# Nanobody substitutions against a PPOX class oxidoreductase

The target is a PPOX class F420-dependent oxidoreductase from Nitrososphaerota.

Target sequence: MEIPPEKKYIALKTFKKNGDGVVTPVWYVKEENSLWVTTRKKTAKVKRIRNNNKVQIAISDFSGNPKGQWFYGIAKIVEGDVAKRAIRLRNKKYGFMSKVVSLFSSSKGDYVVYHIEDEFQDK

Starting nanobody, numbered sequentially along the chain: QVQLVESGGGLVQSGDSLRLSCTASGRSISGLFMGWYRQAPGKRRELVADINIISTTDYADSVKGRFTISRDNTKDTVYLQMNSLKPEDTAVYYCNAFDVEYSESYWGKGTQVTVSS

A model of the two together, with the target as the first chain:
């Protein structure tokens, strides 16, 4: 998926059981052809991904307004050392901002980390 | 939840200045990314200025040098100082707050700014 590594936000579209899409802005890390997303465990997007792991992604501003084409992805939860590494990559990308934001975080059990891979090459 | 209320809009002449305020209630703005957007009739809403939690600012090219965003976390208020106003600045101005931890965006109801030639 052709997401620039240097932008700040993506619009992440996740789906309700009835098929309706819900768009939320998130921080991301690009690594090769995939994305890492760290988010709070107790959020509606996490419940939606648990039921349907197909997602859509676009570059966005911090209000979630998309600024380009949508890409189709599959979100898979990661745990343990892989999740810890993804969180370190987030801290490296967002620097001091990531540190300030994480001071308000509870234990690591309150976060979930997704690895998002391209669903289709020619979507 | 966060409620945002904008104020300070009005009708002014070209070249005038205005200061918009956005006051938050429900929680502190200290951990929120804040921004000003605007929407003119028939156009899409566009980002005007944003300010992060450590007061680093960024501006749209069309307002750079004329507008200044600032925040006062002790008053839970964000400001937009608008100098050298032009008719092209006529729009409804919206305050936005973004919570990175919860991926939540909050919007005010907007305040009208009208700049006559």
């Amino acid at each position: 998926m052709e997401i620039p590594p240097e932008k700040k936000y993506i619009a992440l579209k996740t789906f309700k059981k009835n098929g309706d899409g819900v768009v939320t802005p998130v921080w991301y890390v690009k690594e090769e052809n995939s994305l890492w997303v760290t988010t709070r465990k107790k959020t509606a997007k996490v419940k939606r991904i648990r039921n349907n792991n197909k997602v859509q992604i676009a570059i966005s501003d911090f209000s979630g307004n998309p600024k380009g084409q949508w890409f189709y992805g599959i979100a898979k939860i990661v745990e343990g050392d892989v999740a810890k590494r993804a969180i370190r990559l987030r801290n490296k990308k967002y620097g001091f901002m990531s540190k300030v934001v994480s001071l308000f975080s509870s234990s690591k059990g309150d976060y979930v980390v997704y690895h998002i891979e391209d669903e289709f090459q020619d979507k | 939840q966060v409620q945002l209320v904008e104020s300070g809009g009005g009708l002014v002449q070209s070249g005038d200045s205005l200061r918009l305020s956005c006051t938050a209630s429900g929680r502190s703005i200290s951990g929120l990314f804040m921004g000003w957007y605007r929407q003119a009739p028939g156009k899409r809403r566009e980002l005007v200025a944003d300010i992060n939690i450590i007061s680093t600012t960024d501006y749209a090219d069309s307002v750079k040098g004329r507008f200044t965003i600032s925040r006062d976390n002790t008053k839970d208020t964000v400001y937009l100082q608008m100098n050298s106003l032009k008719p092209e600045d006529t729009a409804v101005y919206y305050c936005n707050a973004f919570d990175v931890e919860y991926s939540e965006s909050y919007w005010g109801k907007g305040t009208q700014v009208t700049v006559s030639s």

The structures and binding effects described here, however plausible, are computed rather than measured.

## CDR3 and the target's P25 strand

The first variant is G35→I/F98→W/Y102→F/S103→T. In the binder, G35 grazes target F62, F98 rests against target Y9, P25 and F62, Y102 meets target R40 and T43, and S103 touches target V26 and hydrogen-bonds to the P25 backbone. The combination is predicted to impair binding. It yields no reliable pose, so the responsible substitution is unknown, and the starting design remains the incumbent, or best so far.

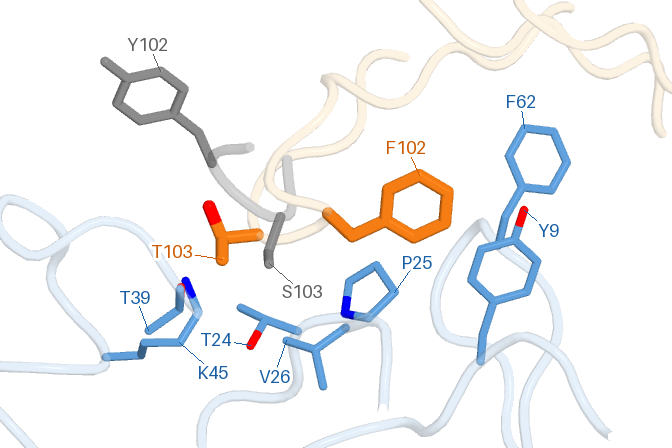
Y102→F/S103→T overlaid on the incumbent's pose near target P25, V26 and K45, with old side chains gray, new ones orange and target residues blue. In every panel, a dashed line is a polar contact in that particular model; the discussion ignores those that don't recur across predictions.

F98→M/S103→R revisits the two binder residues touching target P25. Affinity is expected to fall, and the variant is dropped. Its placement is uncertain, but arginine may be too long for the serine's site and would bring positive charge near target K45.

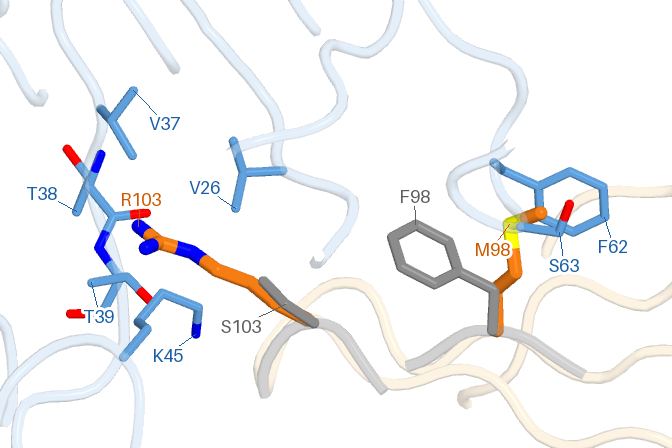
F98→M/S103→R overlaid on the incumbent's pose near target V26, K45 and F62.

N52→D/S103→D puts acids at the CDR2 contact with target M97 and the CDR3 contact with target P25 and V26. This is expected to be a weaker binder and is set aside. No dependable pose emerges, though burying charge against these nonpolar side chains could be costly.

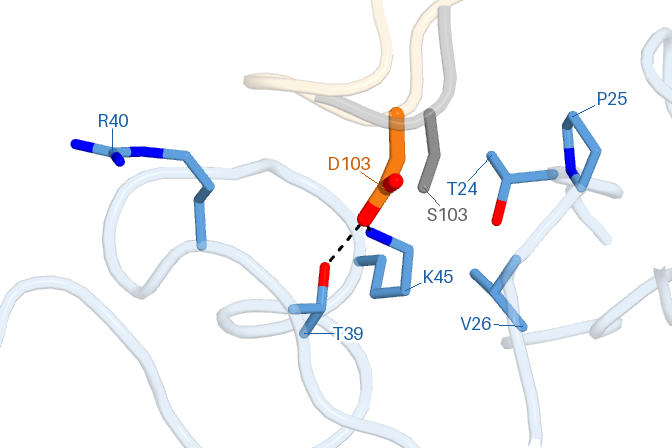
S103→D beside target P25, V26 and K45.

I54→V/F98→W trims a CDR2 residue touching target F96 and M97 and enlarges the ring beside target Y9, P25 and F62. The pair is predicted to improve binding greatly and becomes the incumbent. V54 touches target V100, while W98 keeps the old contacts, adds target V26 and W27, and hydrogen-bonds to the P25 backbone. Binder Y102 also gains a hydrogen bond to target S107. Tryptophan's broader ring and NH donor plausibly suit this site, but neither substitution is tested alone.

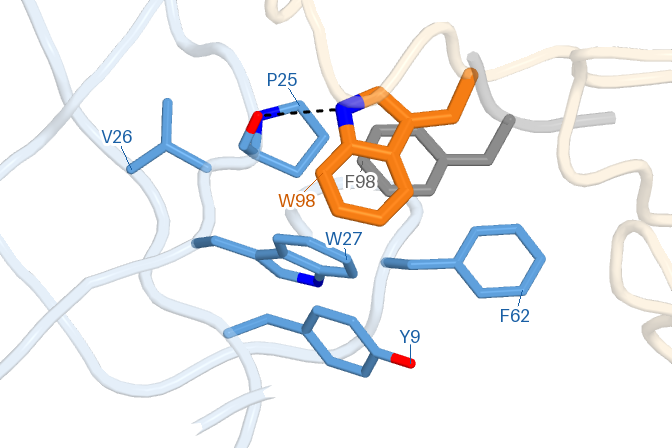
F98→W among target Y9, P25, V26, W27 and F62.

## The target's M97–F104 helical face

In F33→V/S105→V, the outgoing CDR1 phenylalanine touches target F62 and M97, and the CDR3 serine touches target P25. The variant is predicted to be damaging and is not kept. V105 adds target S63, but V33 loses M97, suggesting that it is too short to bridge the two hydrophobic side chains.

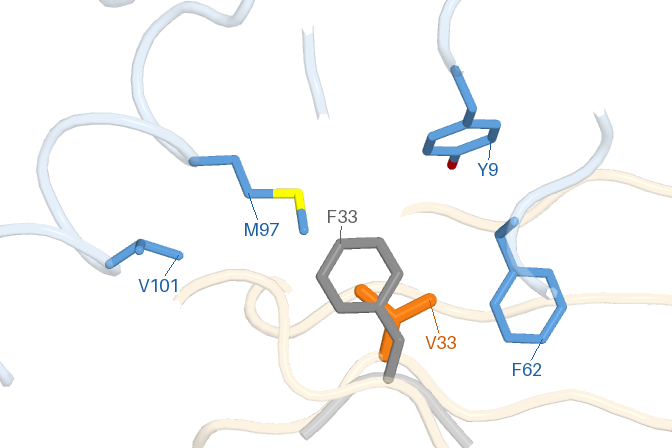
F33→V near target F62 and M97.

F33→V/V100→P shortens that same bridge and alters a CDR3 valine lying against target W27 and V101. A sharp reduction in affinity is expected, so the incumbent stays. The complex cannot be modelled with confidence; F33→V is a suspect because it recurs from the previous variant.

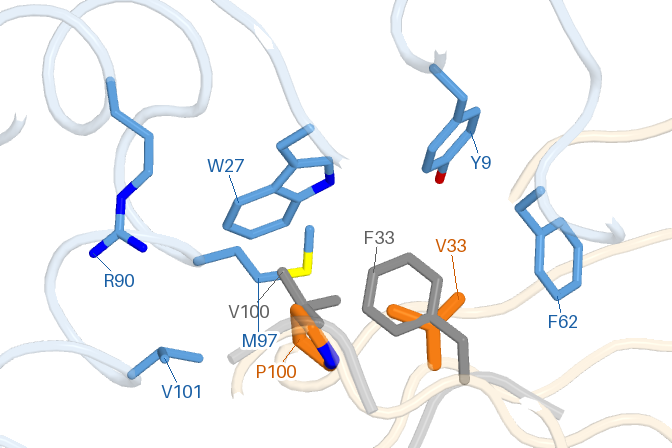
F33→V/V100→P near target W27, F62, M97 and V101.

S28→T/S30→R/I53→P/V100→P spans all three CDRs. Binder S28 has no steady partner, S30 touches target F104, I53 meets target V100, V101 and F104, and binder V100 touches target W27 and V101. The set is predicted to be advantageous, and all four substitutions carry forward. T28 and R30 flank target F104, whose backbone gains a hydrogen bond from binder R27. P53 lies against target M97, and P100 keeps the valine's partners. The prolines may stiffen their loops, although the credit cannot be divided. Proline at 100 is evidently acceptable here, with F33 present.

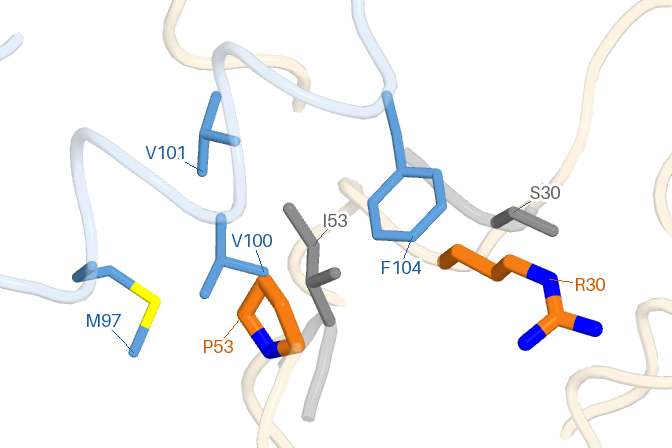
I53→P/S30→R near target M97, V100, V101 and F104.

V54→I/P100→L enlarges two binder residues, the first now touching target M97 and the second target W27 and V101. Binding is predicted to be severely impaired, and the variant is discarded. With no trustworthy pose, crowding and lost loop rigidity are only possible explanations.

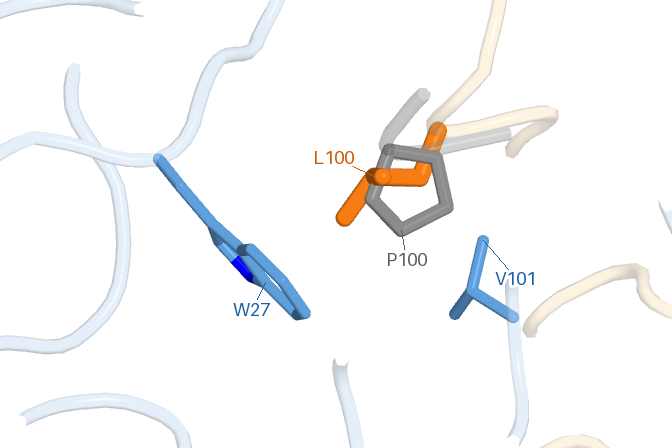
P100→L beside target W27 and V101.

R30→G/W98→F removes a side chain from target F104 and shrinks the ring spanning target Y9, P25, V26, W27 and F62. The pair is predicted to be tolerated, with no real change, so the incumbent stands. G30 only brushes F104, and F98 loses V26 and the hydrogen bond to P25. The contacts do not explain this neutrality, which cautions against crediting the earlier gain to tryptophan alone.

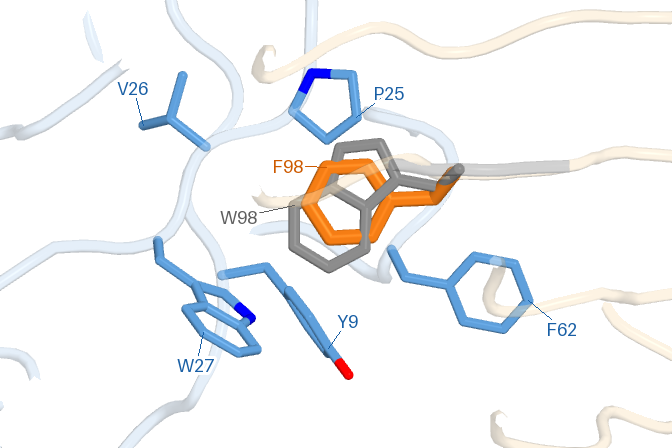
W98→F among target Y9, P25, V26, W27 and F62.

T28→M/N52→L makes the binder's contacts with target F104 and M97, respectively, more hydrophobic. The substitutions are expected to reduce affinity and are not adopted. L52 keeps M97 and adds target F62, but M28 finds no stable partner and binder R27 loses its hydrogen bond to F104. A looser CDR1 may outweigh the added packing.

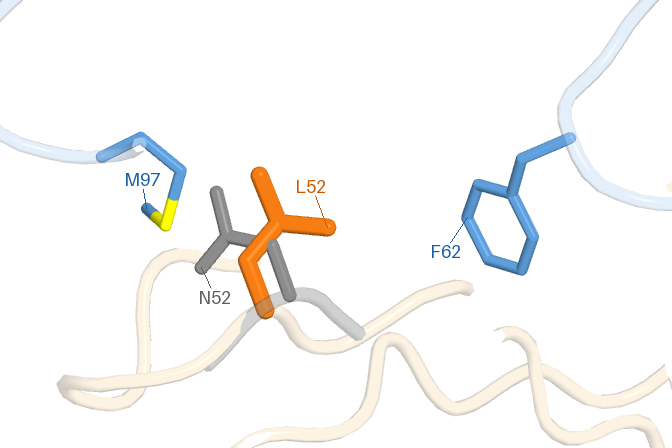
N52→L between target F62 and M97.

## The target's R40 region and F62 loop

F33→R/M34→F/Y102→N/S105→K replaces binder F33, which touches target W27, F62 and M97, and Y102, which meets target R40 and T43. Binder M34 only skims target F62, as binder S105 does target P25 and S63. The result is expected to be a much weaker binder and is rejected. No convincing pose is found, though arginine at 33 seems poorly matched to a hydrophobic patch.

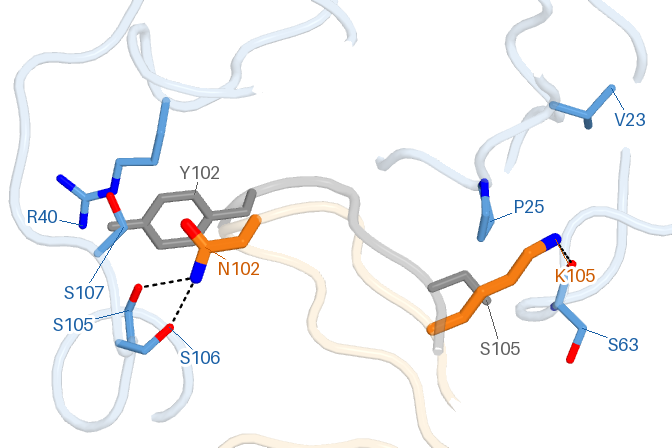
Y102→N/S105→K near target P25, R40 and S63.

N52→F/S103→L adds bulk where the asparagine touches target M97 and the serine touches target V26, with a backbone hydrogen bond to target K45. This is predicted to be highly damaging, leaving the incumbent in place. The pose is unresolved, and either site may lack room. Every replacement of S103 has accompanied a predicted loss, though always with other substitutions.

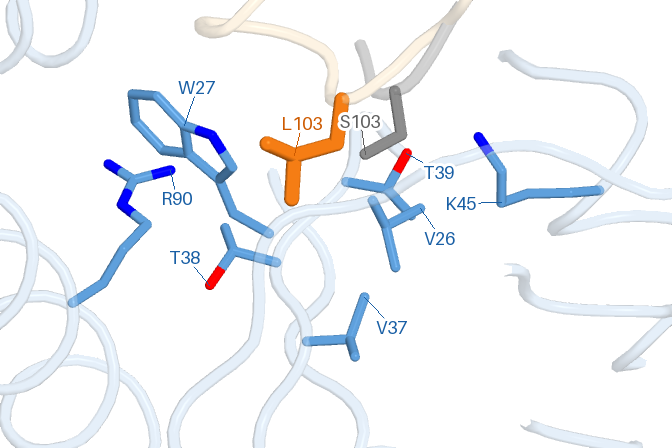
S103→L near target V26, T39 and K45.

N96→T/Y102→D changes CDR3 residues touching target S63 and target R40 and T43, respectively. Affinity is expected to stay about the same, and neither is retained. T96 meets target F62, while D102 keeps R40 and bonds through its backbone to target K45, as binder S103 loses that bond. These exchanges may cancel, and an aromatic ring at 102 appears dispensable.

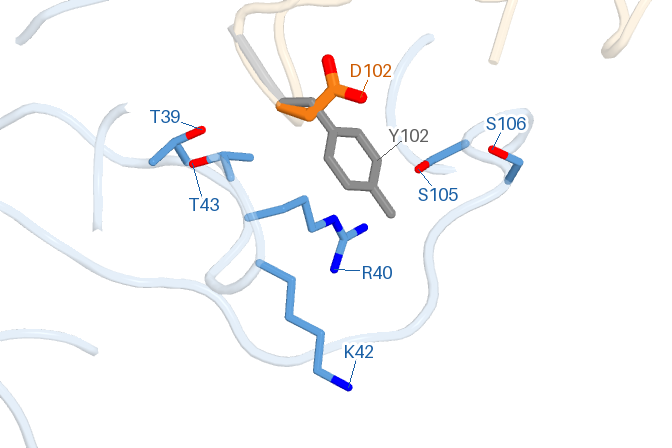
Y102→D near target R40, K42 and T43.

D50→E/S105→V lengthens a CDR2 acid beside target F62 and replaces the serine that skims target P25 and S63. The pair is expected to enhance affinity and becomes the incumbent. E50 keeps F62 and reaches a hydrogen bond with target Y9, while V105 sits more fully against P25 and S63. Binder Y37 and N96 also gain contact with F62. Longer reach and closer packing may both help. S105→V appeared earlier in a predicted loss alongside F33→V, so its individual effect remains uncertain.

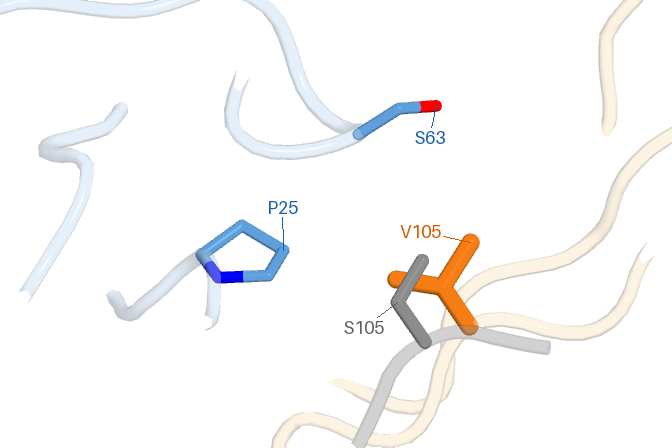
S105→V beside target P25 and S63.

## The target's R90 site and the interface rim

R30→A/E101→M shortens a contact with target F104 and replaces a well-connected CDR3 acid. Binder E101 forms salt bridges with target R40 and R90, hydrogen-bonds to target Y111, and bonds through its backbone to target T39 and R40. The variant is predicted to impair binding heavily and is dropped. A30 still touches F104, and M101 contacts target V101, S102, S105 and Y111, but the polar network disappears. Since glycine at 30 was tolerated in an earlier pair, losing the acid is the likelier cause.

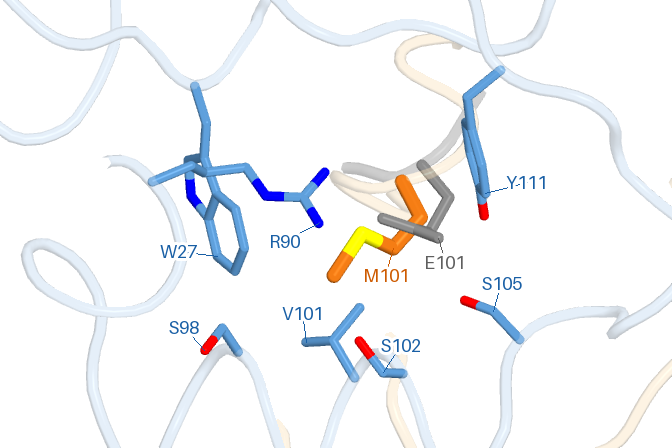
E101→M near target R90, V101 and Y111.

T28→F/N52→Y places aromatic rings at the binder's contacts with target F104 and M97. Affinity is expected to drop steeply, and the incumbent holds. F28 has no lasting contact. Y52 keeps M97 and hydrogen-bonds to target K8, but binder E50 loses target Y9, and binder Y37 and N96 lose target F62. The added bulk may displace neighboring contacts.

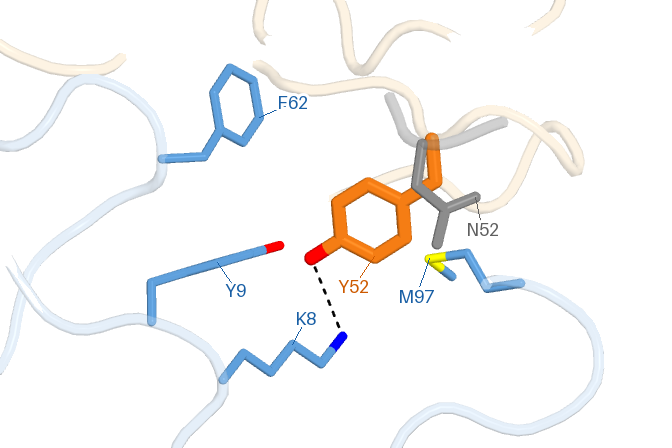
N52→Y near target K8, Y9, F62 and M97.

R27→N/E101→Q alters the binder arginine bonded to the backbone of target F104 and neutralizes the acid between target R40 and R90. This variant is expected to be a far weaker binder and is not kept. N27 only grazes target F104 and S106, while Q101 hydrogen-bonds to target S102 and has neither salt bridge. Glutamine is close to glutamate in shape, so charge probably matters, although the lost R27 bond may contribute.

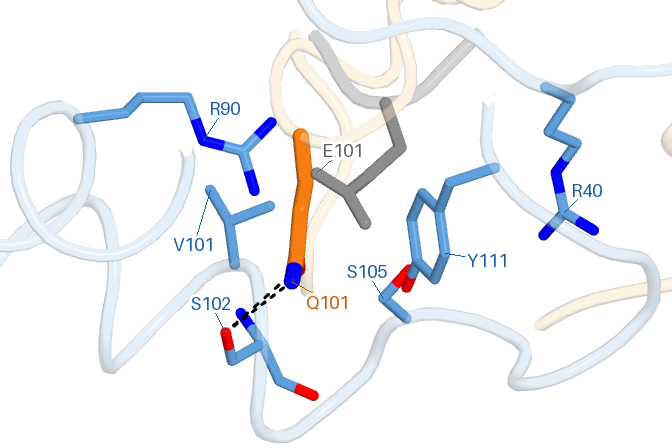
E101→Q near target R40, R90, S102 and Y111.

## What this target wants from a binder

The best design carries S28→T/S30→R/D50→E/I53→P/I54→V/F98→W/V100→P/S105→V. Its interface is modelled with confidence, and it is predicted to bind far better than the starting nanobody.

Final sequence: QVQLVESGGGLVQSGDSLRLSCTASGRTIRGLFMGWYRQAPGKRRELVAEINPVSTTDYADSVKGRFTISRDNTKDTVYLQMNSLKPEDTAVYYCNAWDPEYSEVYWGKGTQVTVSS

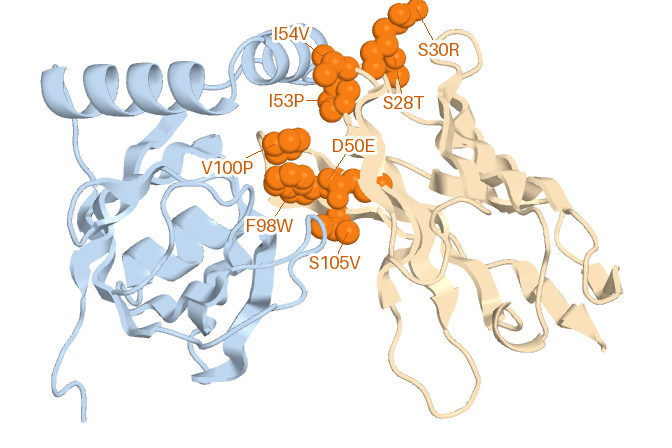
The final complex, with the target pale blue, the binder pale orange and side chains that differ from the start shown as orange spheres.

The predictions favor glutamate at binder position 101, facing target R40, R90 and Y111. They also favor aromatic cover for the target's hydrophobic center, with binder F33 spanning W27, F62 and M97, and tryptophan or phenylalanine at 98 beside P25.

Around these anchors, compact binder residues fare best: T28 by target F104, N52, P53 and V54 along the M97 helix, P100 against target W27, and S103 and V105 by target P25. Binder E50 and R27 add hydrogen bonds to target Y9 and F104, while positions 30 and 102 appear more permissive.

The predictions argue against neutralizing E101, shrinking or charging F33, and adding bulk at 28, 52, 100 or 103. Because every variant combines substitutions, each of these preferences is an inference.